# Side-chain changes in a minibinder against a Dongiaceae PAS domain-containing protein

The binder covered a largely nonpolar surface, edged with charged residues, on a PAS domain-containing protein from Dongiaceae. Short helices, neighbouring strands and a segment near the C-terminus of the target all contributed to it.

Target sequence: MSSWREIEKTEAKLVRQLHDYWQAKRRGRDVPDRADIDPAEIKPLLPNILLSEWSEPPFRIRYRLVGGGICKVTGFDFTGRYLDELLPTDSENRWHDDYREARDDRVPILGAVVVPTVQGDQFRYEFGIFPLTLGGEAVRQFIAIEDYGGREPRTRQLEDQLKPWGEKR

Starting minibinder, 87 residues: SPREEVAEEYRKLAEEARKVNPEIARIYEILEKLILKPQSPTLREDMEEIVKLYFKLAKKGLLSEEIKEKIFEGVELIYFLRYRGVS

Predicted complex (target, then binder):
């Protein structure tokens, strides 16, 4: 897992698209507000988007929405779960560090990950973590994106995205 | 606006679906409504109706992959529009 701040190092189309959208929504500020983000303006990106919030102490990331394309890759919808609940026991990753850096330095954090699939092969994807304010000056939330390059190692039924409304939400 | 353009797409889908299956059309009609007014006070009831119709139609084998994807795209957009009060 590697991360960077330079958009020029990012090759992933969806990451660059969200980056440009986020930059346009700044409107002279360093960080746009959640209210500045209109999901209908980025509808093609939504399957690959994560919305999250932080809390501390300890520093934790809670996912508030997970795009359906990500759910297909992971095999389940982890909306409402914490990042630390999703990591392998001996995971050596920078996810919390990248989120904290995006919050503290008020800048996007971009990067790439190589992951194993359920078939035992590996693929590389790129990501972006973009900070957002929520009605004030402090960064409270993140809009993030993961671009799998059109390669999804497995497909889940879309019905899993509907279950929360059929049961309790 | 982008929301109105997406809603118009679902209105057109509903119009075509009425010729074939009024329950598919009903799903698209609800999606159009909720995309235009994601803070609707009837959101929960409307989403519950979509879920009931979706699984009824899926059990009968009446949802093509294209229709499933279009329904999911709409539901997903509504989720994102609702999160943290898109007004």
């Amino acid at each position: 897992m590697s991360s960077w701040r330079e958009i020029e190092k990012t090759e992933a189309k969806l990451v660059r698209q969200l980056h440009d959208y986020w930059q346009a929504k700044r409107r002279g500020r360093d960080v746009p507000d959640r209210a500045d983000i209109d999901p209908a303006e980025i509808k093609p990106l939504l399957p690959n988007i994560l919305l999250s919030e932080w809390s501390e102490p300890p520093f934790r990331i809670r996912y508030r929405l997970v795009g359906g394309g990500i759910c297909k890759v992971t095999g389940f919808d982890f909306t409402g779960r914490y990042l630390d609940e999703l990591l392998p026991t001996d995971s050596e990753n920078r996810w919390h560090d990248d989120y904290r850096e995006a919050r503290d330095d008020r800048v996007p954090i971009l990067g790439a990950v190589v992951v194993p699939t359920v078939q035992g092969d590996q693929f590389r994807y790129e990501f972006g973590i973009f900070p957002l304010t929520l009605g004030g000056e402090a960064v409270r939330q993140f809009i993030a994106i993961e671009d799998y390059g059109g390669r999804e190692p497995r497909t889940r039924q879309l019905e899993d995205q509907l279950k929360p409304w059929g049961e309790k939400r | 606006s982008p929301r109105e353009e997406v809603a118009e797409e679902y209105r057109k889908l509903a119009e075509e679906a009425r010729k074939v299956n009024p329950e598919i059309a009903r799903i698209y009609e609800i999606l159009e409504k909720l995309i235009l007014k994601p803070q609707s006070p009837t959101l929960r009831e409307d989403m519950e109706e979509i879920v009931k119709l979706y699984f009824k139609l899926a059990k009968k084998g009446l949802l093509s992959e294209e229709i499933k994807e279009k329904i999911f795209e709409g539901v997903e957009l509504i989720y994102f529009l609702r999160y943290r009060g898109v007004s």

Helix 4 of the binder lay across target P39, L46, I49, L51 and L65. Helix 1 met target A40, E41 and K43, while helix 3 faced target E159, L162 and W165.

All structures and effects on binding were computed from predictions of the interface, and none was measured. Each step altered the best design so far, called the parent, and was compared with it.

## Step 1: Y83R

The predicted interface of the Y83R variant was likely worse than that of the parent. On helix 4, the tyrosine had rested against target R34, L51, R64 and L65 and formed a hydrogen bond with Q141. The variant could not be placed reliably, so repulsion between the new arginine and the two target arginines was only a plausible cause.

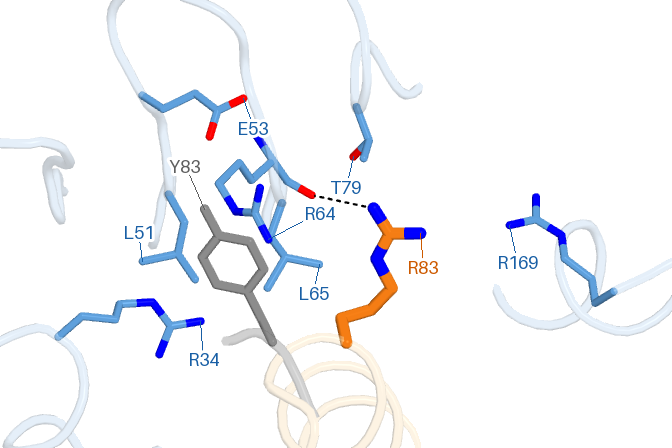
Binder Y83R near target R34, L51, R64 and L65, with the old side chain in gray, the new one in orange and target residues in blue. These views use one predicted model apiece and draw its polar contacts as dashes; only those that persist from model to model count as bonds in the text.

## Step 2: L77K

L77K lowered the predicted affinity sharply. The leucine, on helix 4, had sat against target P39, A40 and L46, and no dependable binding arrangement emerged with lysine. Those nonpolar residues probably offered nothing to repay the cost of burying a charge, and leucine was retained.

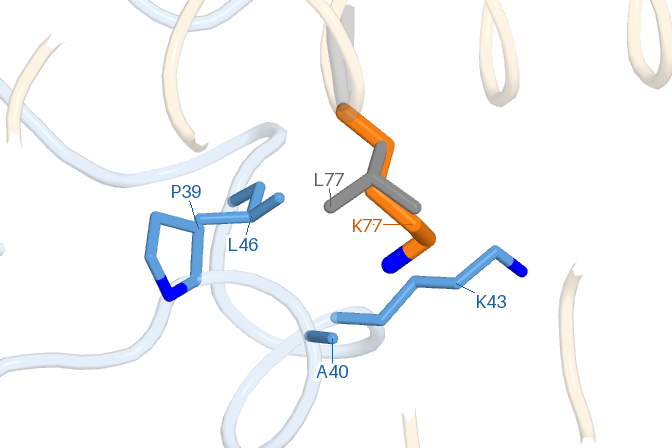
Binder L77K, overlaid on the parent's pose, beside target P39, A40, K43 and L46.

## Step 3: P2Y

Compared with the parent, the P2Y variant was predicted to be much the weaker binder. Proline at the start of helix 1 had touched target A40 and E41, whereas the variant's position on the target was uncertain. A large aromatic ring may have been hard to accommodate there, and the change was dropped.

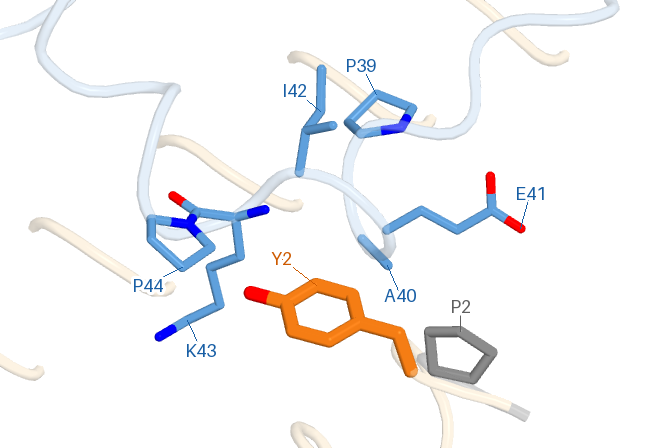
Binder P2Y, overlaid on the parent's pose, near target A40, E41 and K43.

## Step 4: R44Y

In the predictions, R44Y appeared to be neutral. This helix 3 position exchanged a contact with target R169 for one with target W165. Replacing a like-charged pair with an aromatic pair might have seemed attractive, but it brought no evident advantage, and the parent stayed as it was.

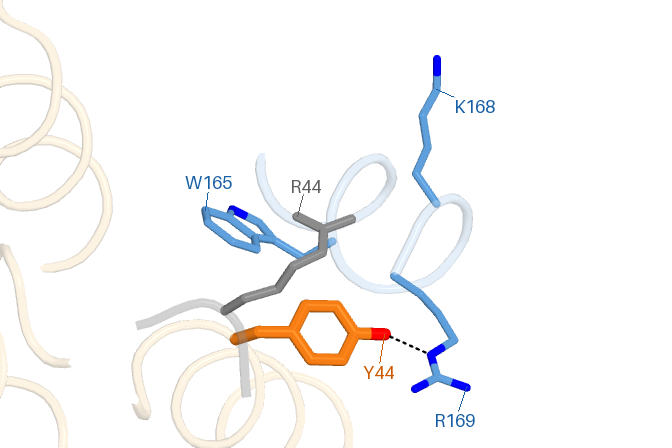
Binder R44Y with target W165, K168 and R169.

## Step 5: F72R + Y83R

With F72R + Y83R, the target was expected to be held far more weakly. Binder F72 had lain against target L158 and Q161, and binder Y83 against the patch around target R34 and L65. With both helix 4 rings replaced by charged groups, the complex could not be modelled with confidence. The loss exceeded that for Y83R alone, suggesting that F72R added harm, and neither change was kept.

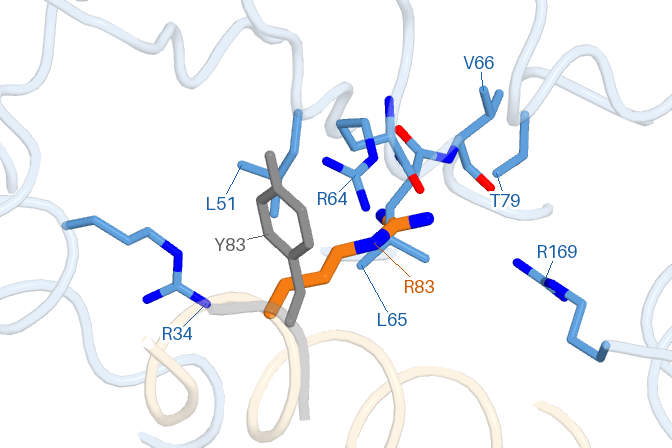
Binder Y83R from the double variant, overlaid on the parent's pose, near target R34, L51, R64 and L65.

## Step 6: V6I

The computed interface for V6I was likely far better than the parent's. Valine on helix 1 had reached only target K43, while isoleucine reached A40 as well, and its extra carbon probably filled a small gap. Elsewhere, binder F55 lost contact with target E159, and binder R84 came close to the like charge of target R34. The V6I variant became the parent.

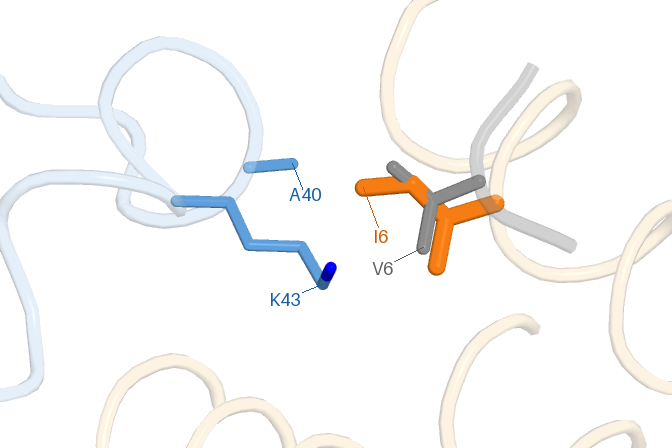
Binder V6I beside target A40 and K43.

## Step 7: I6L

The effect of I6L was a large fall in predicted affinity. Isoleucine had contacted target A40 and K43, but its isomer gave no trustworthy placement. Valine and isoleucine branch at the first side-chain carbon and leucine at the second, so the site seemed to reward both early branching and sufficient reach. Isoleucine stayed.

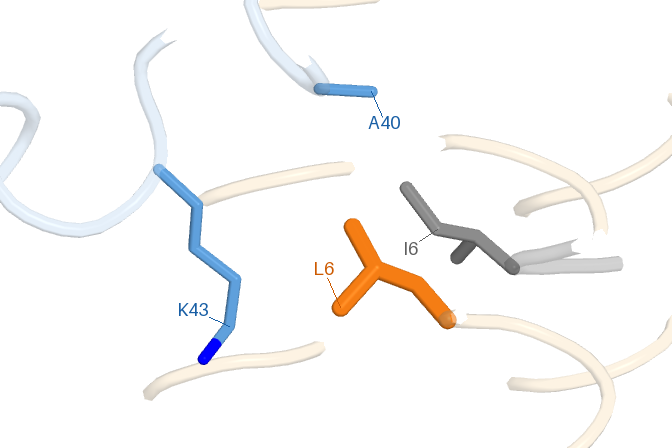
Binder I6L beside target A40 and K43.

## Step 8: R84F

Against the parent, the R84F variant was probably the stronger binder, as modelled. Arginine near the end of helix 4 had pressed against target R34, pairing two positive charges. Phenylalanine still touched R34 and extended to target I37, P39 and L51, plausibly replacing repulsion with nonpolar burial.

The binder also shifted, bringing its Y54 and I71 onto target L158 and losing hydrogen bonds from its F80 to target R34 and its Y83 to target E53. The benefit therefore may not have been purely local. R84F was carried forward with V6I.

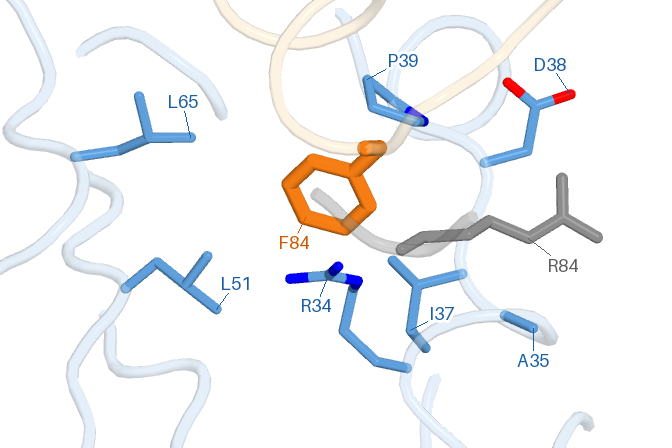
Binder R84F among target R34, I37, P39 and L51.

## Step 9: P2D + F84I

P2D + F84I appeared to leave predicted binding about the same. Aspartate preserved the proline's contacts with target A40 and E41. Isoleucine lost target I37 but retained R34, P39 and L51, adding a backbone hydrogen bond with R34. Both changes may have been tolerated, or one may have offset the other. The pair was not adopted.

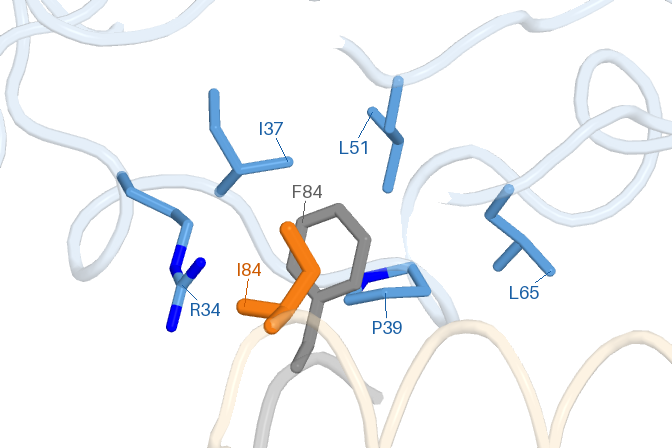
Binder F84I from the double variant, with target R34, I37, P39 and L51.

## Step 10: E76L

A binder carrying E76L was predicted to hold the target much more weakly. The helix 4 glutamate had lain against target L46 and P47 while hydrogen bonding to the backbone of G68. Leucine kept the first two contacts and touched target G67, but its side chain could not accept a hydrogen bond. Loss of that polar anchor was the likeliest explanation, and glutamate remained.

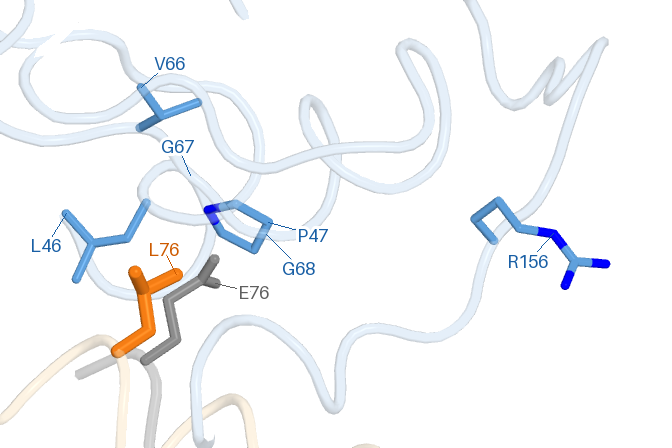
Binder E76L near target L46, P47, G67 and G68.

## Step 11: F80L

For F80L, the modelled interface was likely far worse than that of the parent. From helix 4, phenylalanine had spanned target P39, L46, I49 and L65. The smaller leucine no longer reached I49, and binder E76 also lost its packing against target P47. Hydrophobicity alone seemed insufficient without the size of the ring, which was kept.

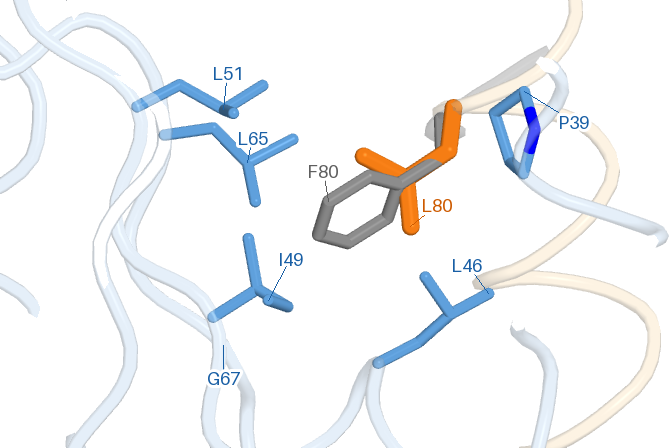
Binder F80L among target P39, L46, I49 and L65.

## Step 12: M47A

M47A left the computed affinity essentially unchanged. Alanine on helix 3 still touched target W165, as methionine had, and binder L34 gained a contact with the same tryptophan. The long side chain thus seemed dispensable, although its removal gave no reason to replace the parent.

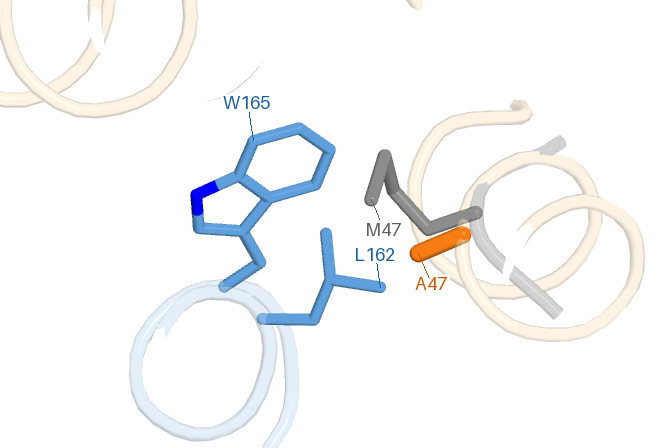
Binder M47A beside target L162 and W165.

## Step 13: M47N + Y83A

Relative to the parent, M47N + Y83A was predicted to be the stronger binder. Asparagine traded the methionine's contact with target W165 for a hydrogen bond to the backbone of target K163. Alanine gave up the tyrosine's packing with target R34, L51, R64 and R169, but kept L65 and made a backbone hydrogen bond with R34.

Nearby, binder F80 gained target G67 and binder F84 gained target I143, perhaps because a smaller neighbour let the rings settle. Neither change was tested alone, so the credit could not be divided. Both passed into the new parent.

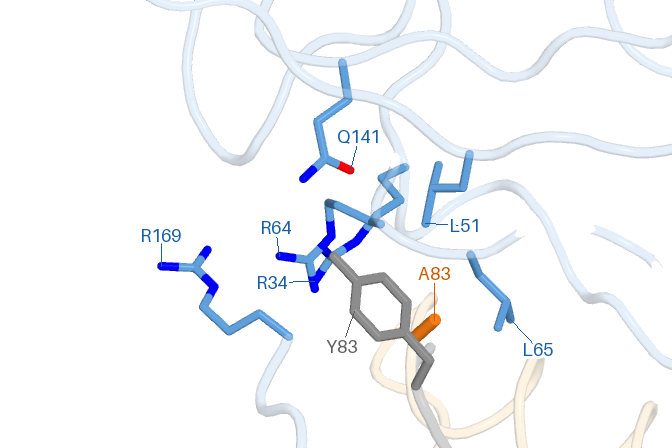
Binder Y83A from the double variant, with target R34, L51, R64 and L65.

## Step 14: F84D

In the calculations, F84D appeared to compromise binding severely. The ring had engaged target R34, I37, P39, L51 and I143, whereas aspartate only grazed R34. Although its charge complemented that arginine, the short carboxylate probably left the nonpolar patch unfilled. Phenylalanine was retained.

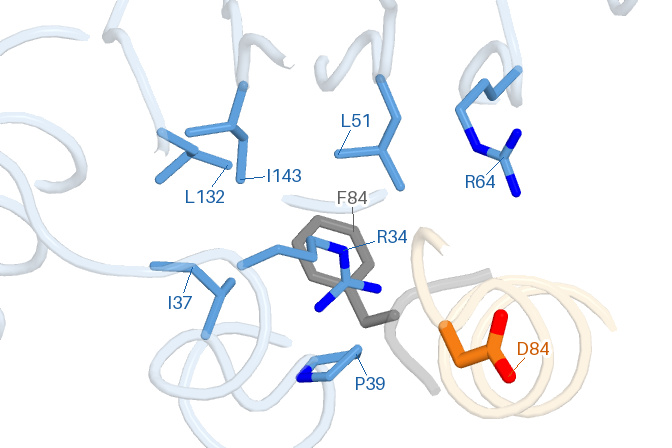
Binder F84D with target R34, I37, P39, L51 and I143.

## Step 15: A83M

With A83M in place, the target was expected to be held more weakly. Methionine kept the contact with target L65 and added R64, but the backbone hydrogen bond with target R34 disappeared. The longer side chain may have prevented the end of helix 4 from approaching closely, and alanine stayed.

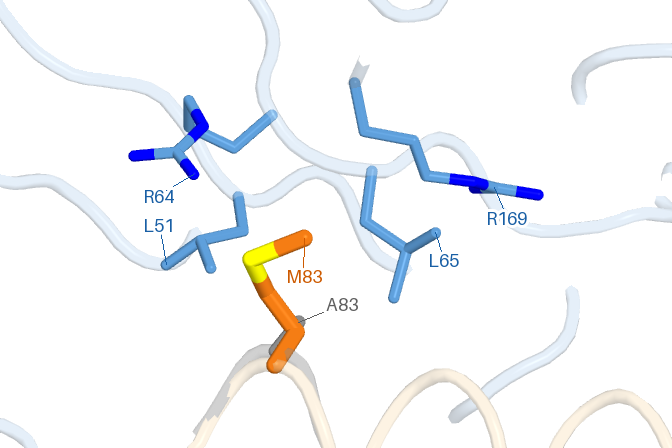
Binder A83M near target L51, R64, L65 and R169.

## Step 16: F72Y

The predicted interface for F72Y was likely on a par with the parent's. Tyrosine maintained the ring's contacts with target L158 and Q161 and also reached R156. The added hydroxyl seemed to be accommodated without benefit, so the parent was unchanged.

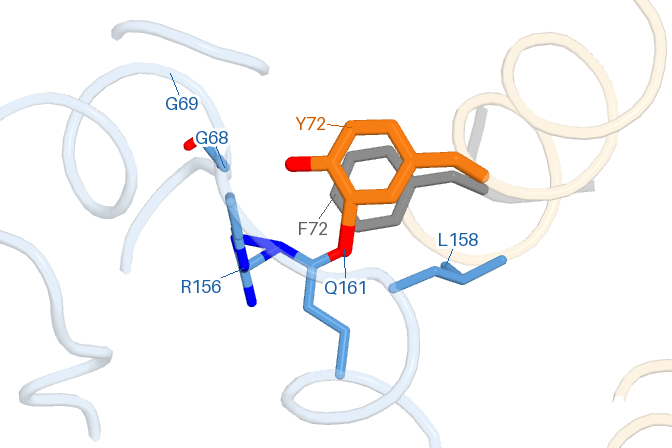
Binder F72Y beside target R156, L158 and Q161.

## V6I + M47N + Y83A + R84F

The best design of the series combined V6I, M47N, Y83A and R84F. Its interface was predicted with confidence and ranked far above that of the starting design.

Final sequence: SPREEIAEEYRKLAEEARKVNPEIARIYEILEKLILKPQSPTLREDNEEIVKLYFKLAKKGLLSEEIKEKIFEGVELIYFLRAFGVS

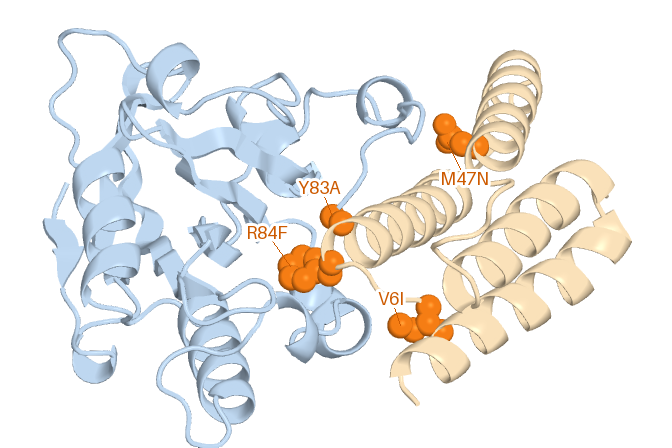
The whole final complex, with the target in pale blue, the binder in pale orange and the side chains that differ from the start as orange spheres.

The predictions favored an interface carried mainly by binder helix 4. Leucine at 77 and phenylalanines at 80 and 84 covered the nonpolar surface around target P39, while glutamate at 76 supplied a hydrogen bond to the backbone of target G68. Either phenylalanine or tyrosine served at binder position 72, and on helix 1 isoleucine at 6 was strongly preferred to valine or leucine. Alanine at 83 and asparagine at 47 were favored as a pair, whereas the single changes at 44 and 47 on helix 3 mattered little.

On the binder, the predictions disfavored lysine at 77, either charge at 84, and arginine at 83, particularly alongside arginine at 72. They also argued against tyrosine at 2, methionine in place of alanine at 83, and leucine at 76 or 80. Overall, they favored nonpolar side chains matched in size and shape to each patch, with polar groups where the target's backbone offered a hydrogen bond.